Biochemist: The target is an SRPBCC domain-containing protein from Myxococcota, possibly a single domain of it: MELRTEIEISAPPAAVWEVLTDFARYPEWNPFLVEVQGSPKVGGELRVAVSPPDSREYHLLATLVTYEPQRELRWRGKWGASFLLEGEHFFRLVAVDVDRTRVIHGEDFRGVLVRFLGRKLTLVARGFVFMNQALKRRVESGLRSSQGAASAAASP

The starting design is a minibinder of 67 residues: NIAEEAEEIYRRILRALSLAASGNPGSNDEAFFFSVMFDSEDLEEIRRYLREDREEFLRLAREELAQ

The predicted pose of the binder on its target:
């Protein structure tokens, strides 16, 4: 079973990637993944704090399984045991053109409990959409600041 | 031993599901996760499913522990 959302960001993949992989800054902008701790090393442990809509924050451990600069970030987590419910949370970046990136934000679920997920997946998808919108705002706002600074430097 | 660890996983998961189904997960992160992902009707159905298929649960748990 899979969950997919997407958003288009007016920025090159490098700019999106820089925000997405700066885990230390997540508490500043991310309304859904409010904290991510750990190094960006495949096989490494990530500690993730999740704030679902209308809920308290909870914590999980995940393993980074894909780290392809400007292309894909993916981590695997489990709840209870891997055979019960395991999810791979991922972001794929696709250059639409030089200054536009499509971000595919999703999760792949497996395990014996997957058959029971159907009614609540809409709520989970809303959390992804909130994060996508916040990511877009953070990236595009950062670019406008950088472009403004570069224009000022070029003026003198 | 693996058999005892599998029994421990079973009891832990059923307790987390029970807490989630009662609407009182407290500080139990597994119970809280289940309450976010499943409504109370699903949680009761999951609890019944896992109790009716206890031996399959234990088999899968032992397989995972052996990895």

How does it sit on the target?

Structural biologist: Its second helix lies against target R56, Y58 and W79. Binder F38 and the early part of the third helix gather around target F116, while the end of that helix surrounds target F83. All structures and outcomes here are a model's predictions, plausible but unverified by measurement.

Biochemist: What do E41W and I46F together do to the interaction?

Structural biologist: They are predicted to loosen it greatly, so the start remains the running best. In the third helix, W41 only grazes target R119, as the glutamate did. F46 keeps the isoleucine's contacts with target L113 and F116 and adds L84, but binder I13 leaves target G80. The ring may be too bulky, though neither mutation is isolated.

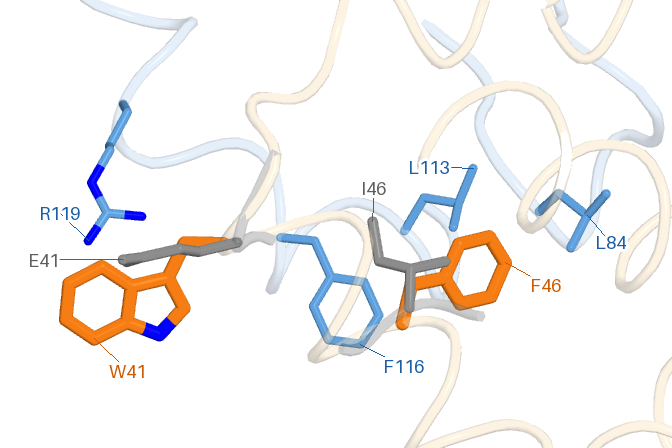
I46F and E41W, old side chains in gray and new in orange, with target L84, L113, F116 and R119 in blue. Throughout, dashed lines are the polar contacts of just the one model drawn; the description keeps to bonds found in a majority of the models.

Biochemist: Should the L60M variant bind worse than the running best?

Structural biologist: No, it should bind about the same, and it is not kept. Late in the third helix, methionine rests on target F83 as leucine does and also reaches V112. Either hydrophobic side chain seems adequate.

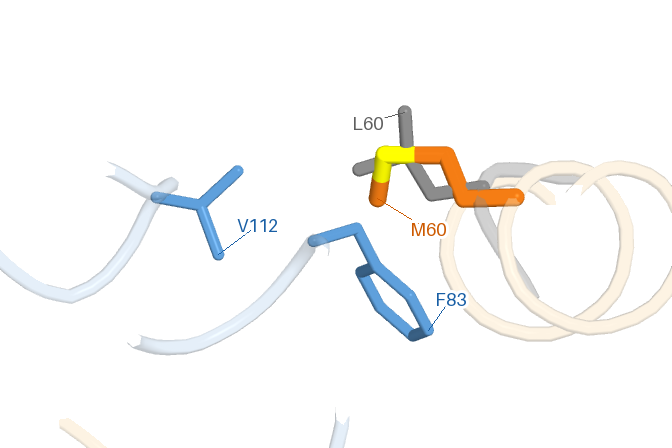
L60M beside target F83 and V112.

Biochemist: With E41R and E45M, does the binder hold more tightly or more loosely?

Structural biologist: Neither, in the prediction, so both are dropped. M45 lies against target F116 as the glutamate did. R41 puts a positive charge near target R119, but any repulsion does not show in the pair's outcome.

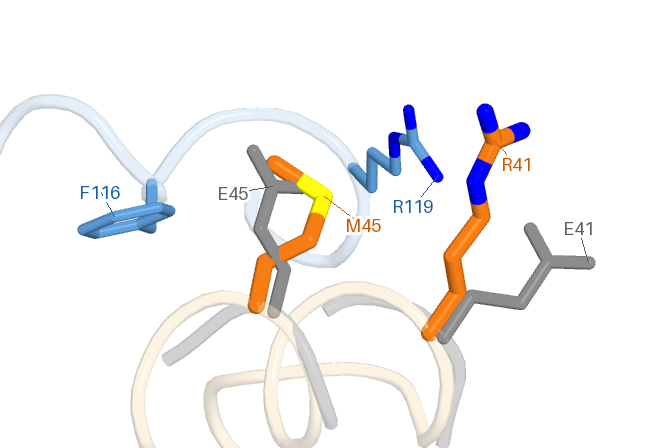
E45M and E41R with target F116 and R119.

Biochemist: Sort V36W into a bin: stronger binder, weaker binder or no change.

Structural biologist: No predicted change, and valine stays. In the second helix, valine touches target P52, and tryptophan adds target F32, Y58 and V124. Binder S35 loses its backbone hydrogen bond to target K120, which may offset the extra packing.

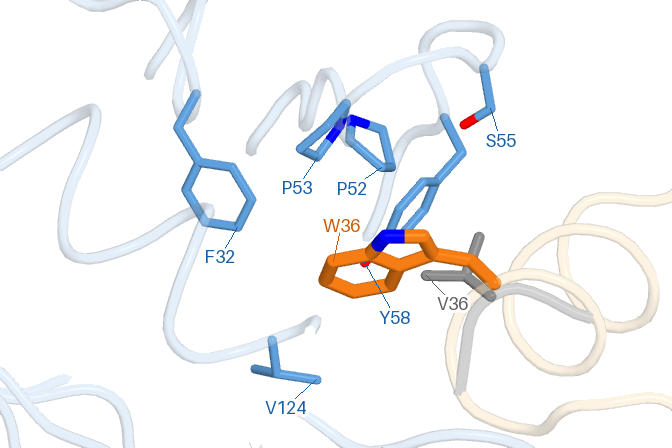
V36W among target F32, P52, Y58 and V124.

Biochemist: What would you anticipate from F32D with E45R?

Structural biologist: An improvement in predicted binding, making this the running best. Binder F32, in the second helix, lay against target R56 and Y58; aspartate gives up Y58 but forms a salt bridge with R56. R45 stays on target F116. Binder P25 and V36 also gain contact with R56, and the V36 backbone bonds to target K120. The charge pairing may help, but the mutations' shares cannot be separated.

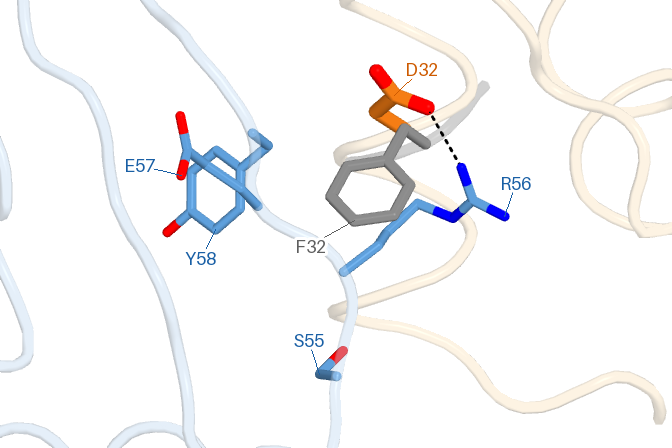
F32D near target R56 and Y58.

Biochemist: Do R12Y and D39N hurt binding?

Structural biologist: No, modelled binding is essentially unchanged, and neither is kept. In the first helix, Y12 loses the arginine's hydrogen bond to the backbone of target G80. Loop residue N39 loses the aspartate's salt bridge with target R119. Those links look dispensable, although new packing of binder E30 against target W79 and G80 may compensate.

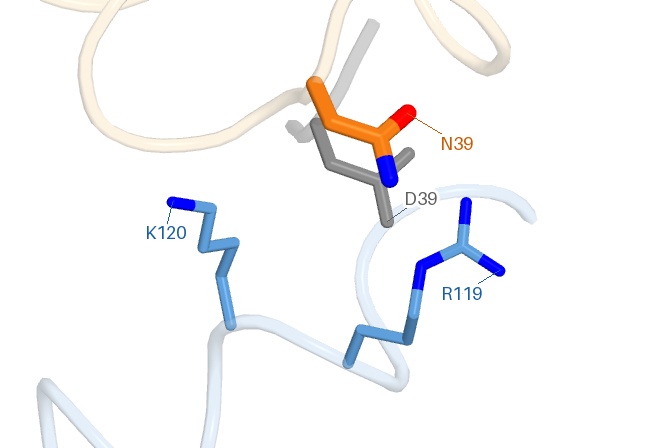
D39N with target R119 and K120.

Biochemist: What do D39S and Y49F do to the interaction?

Structural biologist: Nothing notable; it is predicted to hold, and the running best stands. Serine also gives up the bridge to target R119, again suggesting that it matters little. In the third helix, F49 lies against target R115 and F116 just as tyrosine does.

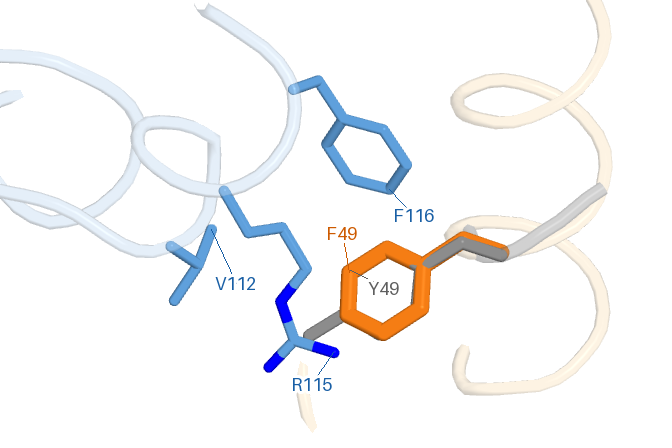
Y49F beside target V112, R115 and F116.

Biochemist: Should the variant with F33S and A61E bind worse than the running best?

Structural biologist: Yes, it is predicted to bind far worse and is discarded. Binder F33 reaches from the second helix to target Y58, W79 and L85, whereas serine retains only Y58. In the third helix, E61 loses the alanine's contact with target F83, and the whole binder shifts. Removing an aromatic anchor and placing a charge by a hydrophobic patch could each be responsible.

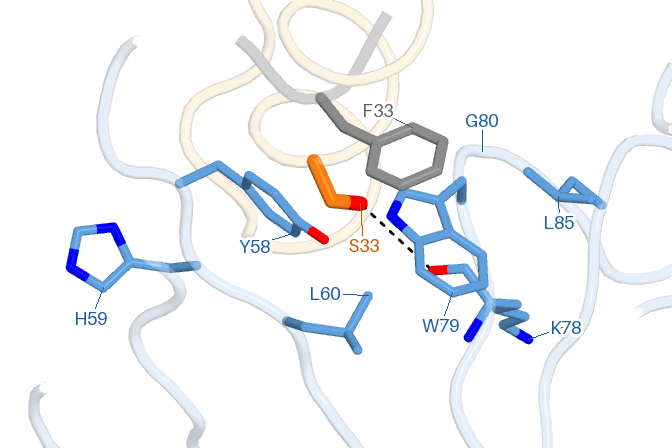
F33S among target Y58, W79 and L85.

Biochemist: Does Y49F alone bind more tightly or more loosely?

Structural biologist: Neither; it is expected to bind about as well, and tyrosine stays. The ring remains on target F116, though it no longer rests against R115. The hydroxyl apparently contributes little.

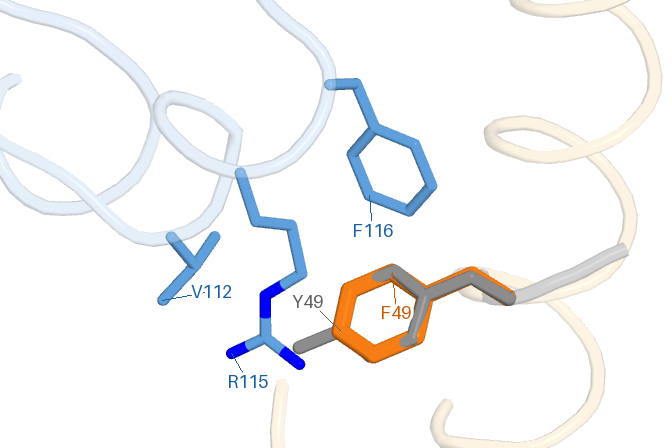
Y49F with target V112, R115 and F116.

Biochemist: Which bin takes P25E with D39S: stronger, weaker or no change?

Structural biologist: No change in computed binding, so neither carries forward. In the loop before the second helix, E25 keeps the proline's contact with target R56 and adds a salt bridge, while S39 loses the one to target R119. The two might cancel, or both might be minor.

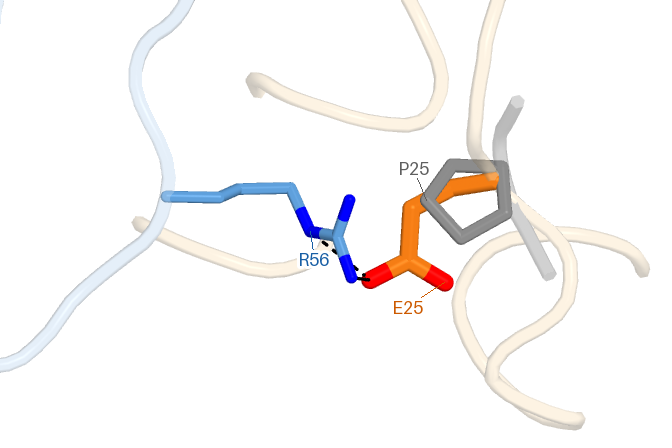
P25E beside target R56.

Biochemist: What outcome would you expect from I9L with D32V?

Structural biologist: Better predicted binding, and this becomes the running best. In the first helix, I9 had no lasting contact, while leucine brushes target G80, A81 and F83. V32 gives up the salt bridge but lies against both target R56 and Y58, and the backbone of binder G26 bonds to R56. So position 32 does not seem to need a charge, though this step does not say which mutation helps.

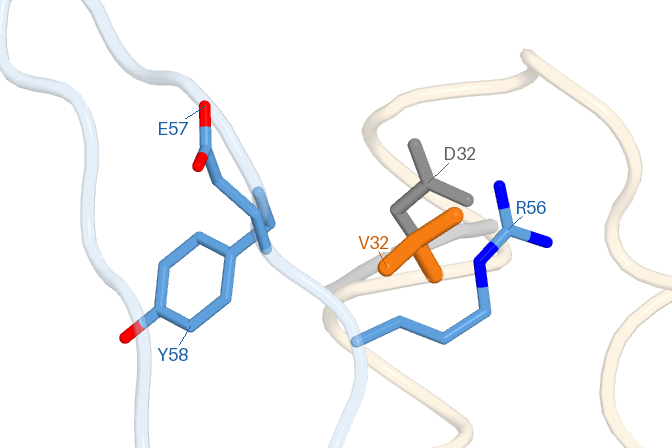
D32V with target R56, E57 and Y58.

Biochemist: Do D42N and I46Y hurt binding?

Structural biologist: Yes, predicted binding suffers badly, and both are dropped. Binder position 42 only skims target F116 either way. Y46 keeps target L113 but loses F116, and binder M37 leaves target F109. Both aromatic replacements at 46 thus accompany large declines, which suggests isoleucine fits better, although each comes with another mutation.

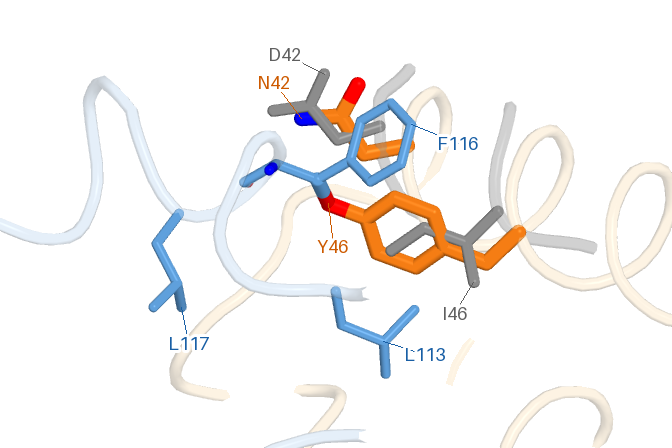
I46Y and D42N near target L113, F116 and L117.

Biochemist: Say what E30D and E64D do to the interaction.

Structural biologist: It holds about level in the model, so the running best stands. In the second helix, D30 keeps the hydrogen bond to the backbone of target G80. Near the binder's end, D64 still touches target F83 but loses the glutamate's packing on A81 and S82 and its backbone bonds to S82 and F83, probably for lack of reach.

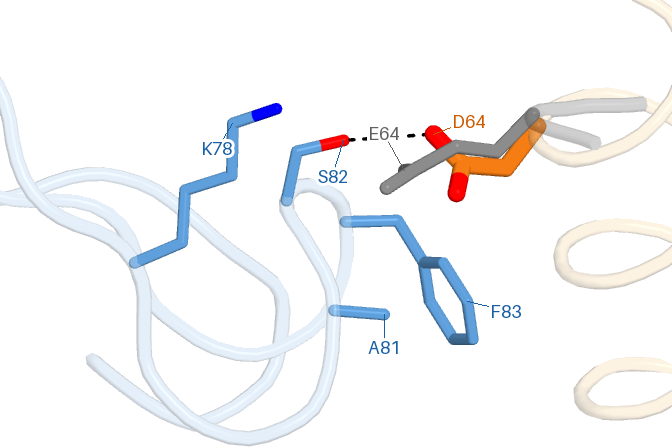
E64D beside target A81, S82 and F83.

Biochemist: Should D42T with F57I bind worse than the running best?

Structural biologist: No, it is predicted to bind better, and both carry forward. T42 settles against target F116, which aspartate only skimmed; its methyl group may suit the ring better than a carboxylate does. Further along the third helix, I57 keeps target F83 but gives up L84. Binder F34, F38 and Y49 gain contacts with target W79, L113 and V112 respectively, so the pair may seat the binder more snugly.

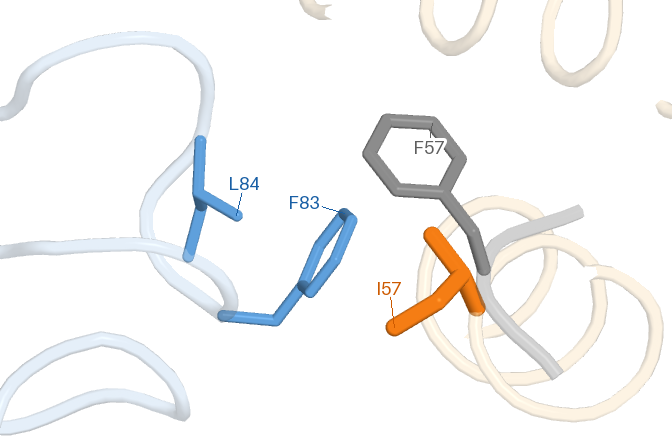
F57I with target F83 and L84.

Biochemist: With F38V and R45V, is binding tighter or looser?

Structural biologist: Looser, by prediction, so neither is kept. From its loop, binder F38 presses against target L113, F116 and L117, whereas valine hardly reaches that patch. V45 still touches target F116, so the missing ring is the likelier cause.

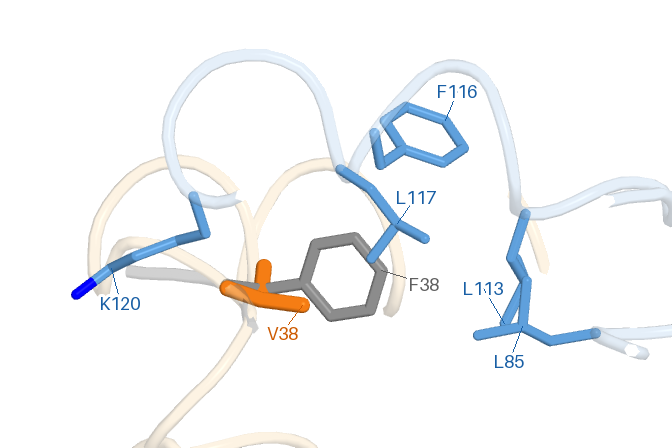
F38V among target L113, F116, L117 and K120.

Biochemist: Sort E30D alone: stronger, weaker or no change.

Structural biologist: A stronger binder in the prediction, and the new running best. Aspartate keeps the bond to target G80 and now nestles against W79, while binder I13 gains target F83 and binder D29 gains target H59. The shorter side chain may draw the surfaces closer. In the earlier step, E64D or the different background may have masked this benefit.

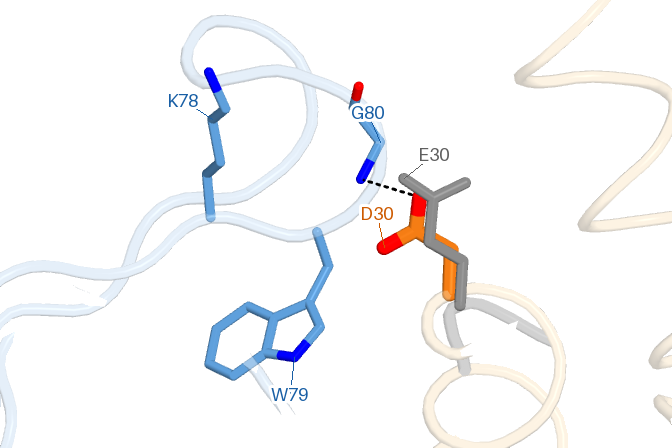
E30D beside target K78, W79 and G80.

Biochemist: What would you anticipate from A21E with Y49F?

Structural biologist: Essentially no change in expected binding, and neither is kept. Binder position 21, in the first helix, stays clear of the target either way. F49 holds target V112 and F116 and loses R115, so the hydroxyl again looks optional.

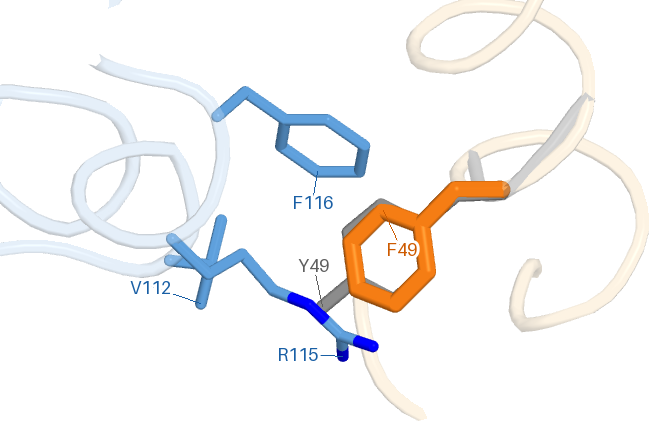
Y49F near target V112, R115 and F116.

Biochemist: Do P25S and A61L hurt binding?

Structural biologist: Yes, the predicted loss is large, and both are dropped. Binder position 25 only grazes target R56 before and after. L61 touches target F83 as alanine did, but binder L9, I13 and D30 lose their packing on target A81, F83 and W79 respectively. Leucine may prop the surfaces apart, although it is not tested alone.

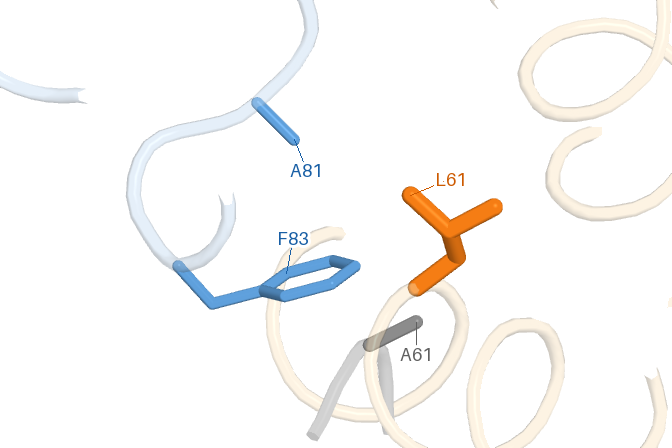
A61L with target A81 and F83.

Biochemist: What does L50W do to the interaction?

Structural biologist: It loosens it greatly in the model, so leucine stays. From the third helix, leucine just brushes target L84, while tryptophan presses on both F83 and L84. Yet binder I13, D29 and D30 lose their packing on target F83, H59 and W79 respectively. The large ring seems to gain local contact at the expense of the wider fit.

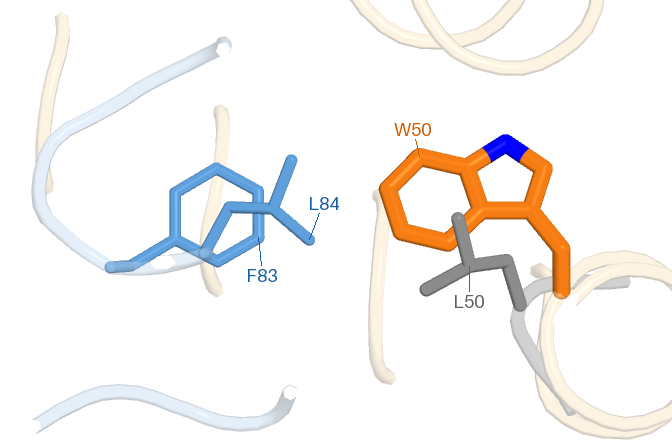
L50W beside target F83 and L84.

Biochemist: Which design is best overall?

Structural biologist: The one carrying I9L, E30D, F32V, D42T, E45R and F57I. It is predicted to bind far better than the start, with a confidently modelled interface. Its sequence is: NIAEEAEELYRRILRALSLAASGNPGSNDDAVFFSVMFDSETLERIRRYLREDREEILRLAREELAQ

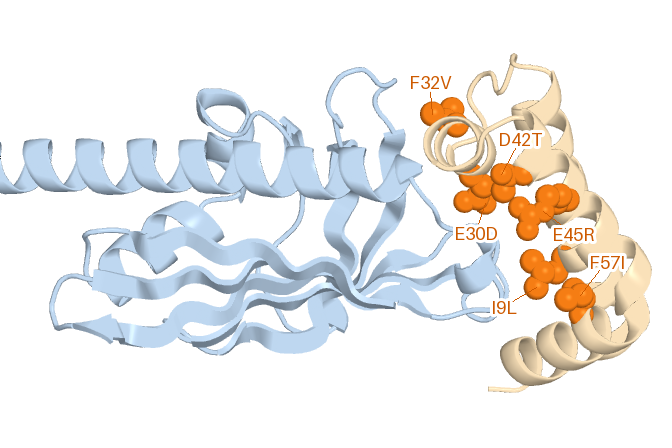
The final complex, with the target pale blue, the binder pale orange and side chains that differ from the start as orange spheres.

Biochemist: What does this target want from a binder?

Structural biologist: The predictions favor closely fitted, mostly hydrophobic packing on three patches. Around target Y58 and W79, they favor an aromatic at binder 33 and a short aspartate at 30 that bonds to the backbone of target G80, with valine serving at 32. Around target L113, F116 and L117, they favor phenylalanine at binder 38 and isoleucine at 46, supported by T42, R45 and either tyrosine or phenylalanine at 49. Around target F83, they favor aliphatic side chains at binder 13 and 57, leucine or methionine at 60 and a small alanine at 61.

Among the retained mutations, only E30D is shown to help alone, and salt bridges from binder 25 or 39 appear optional. The predictions argue against shrinking binder F33 or F38, putting aromatics at 46 or tryptophan at 50, and adding bulk or charge at 61, though all except the tryptophan are judged from paired mutations.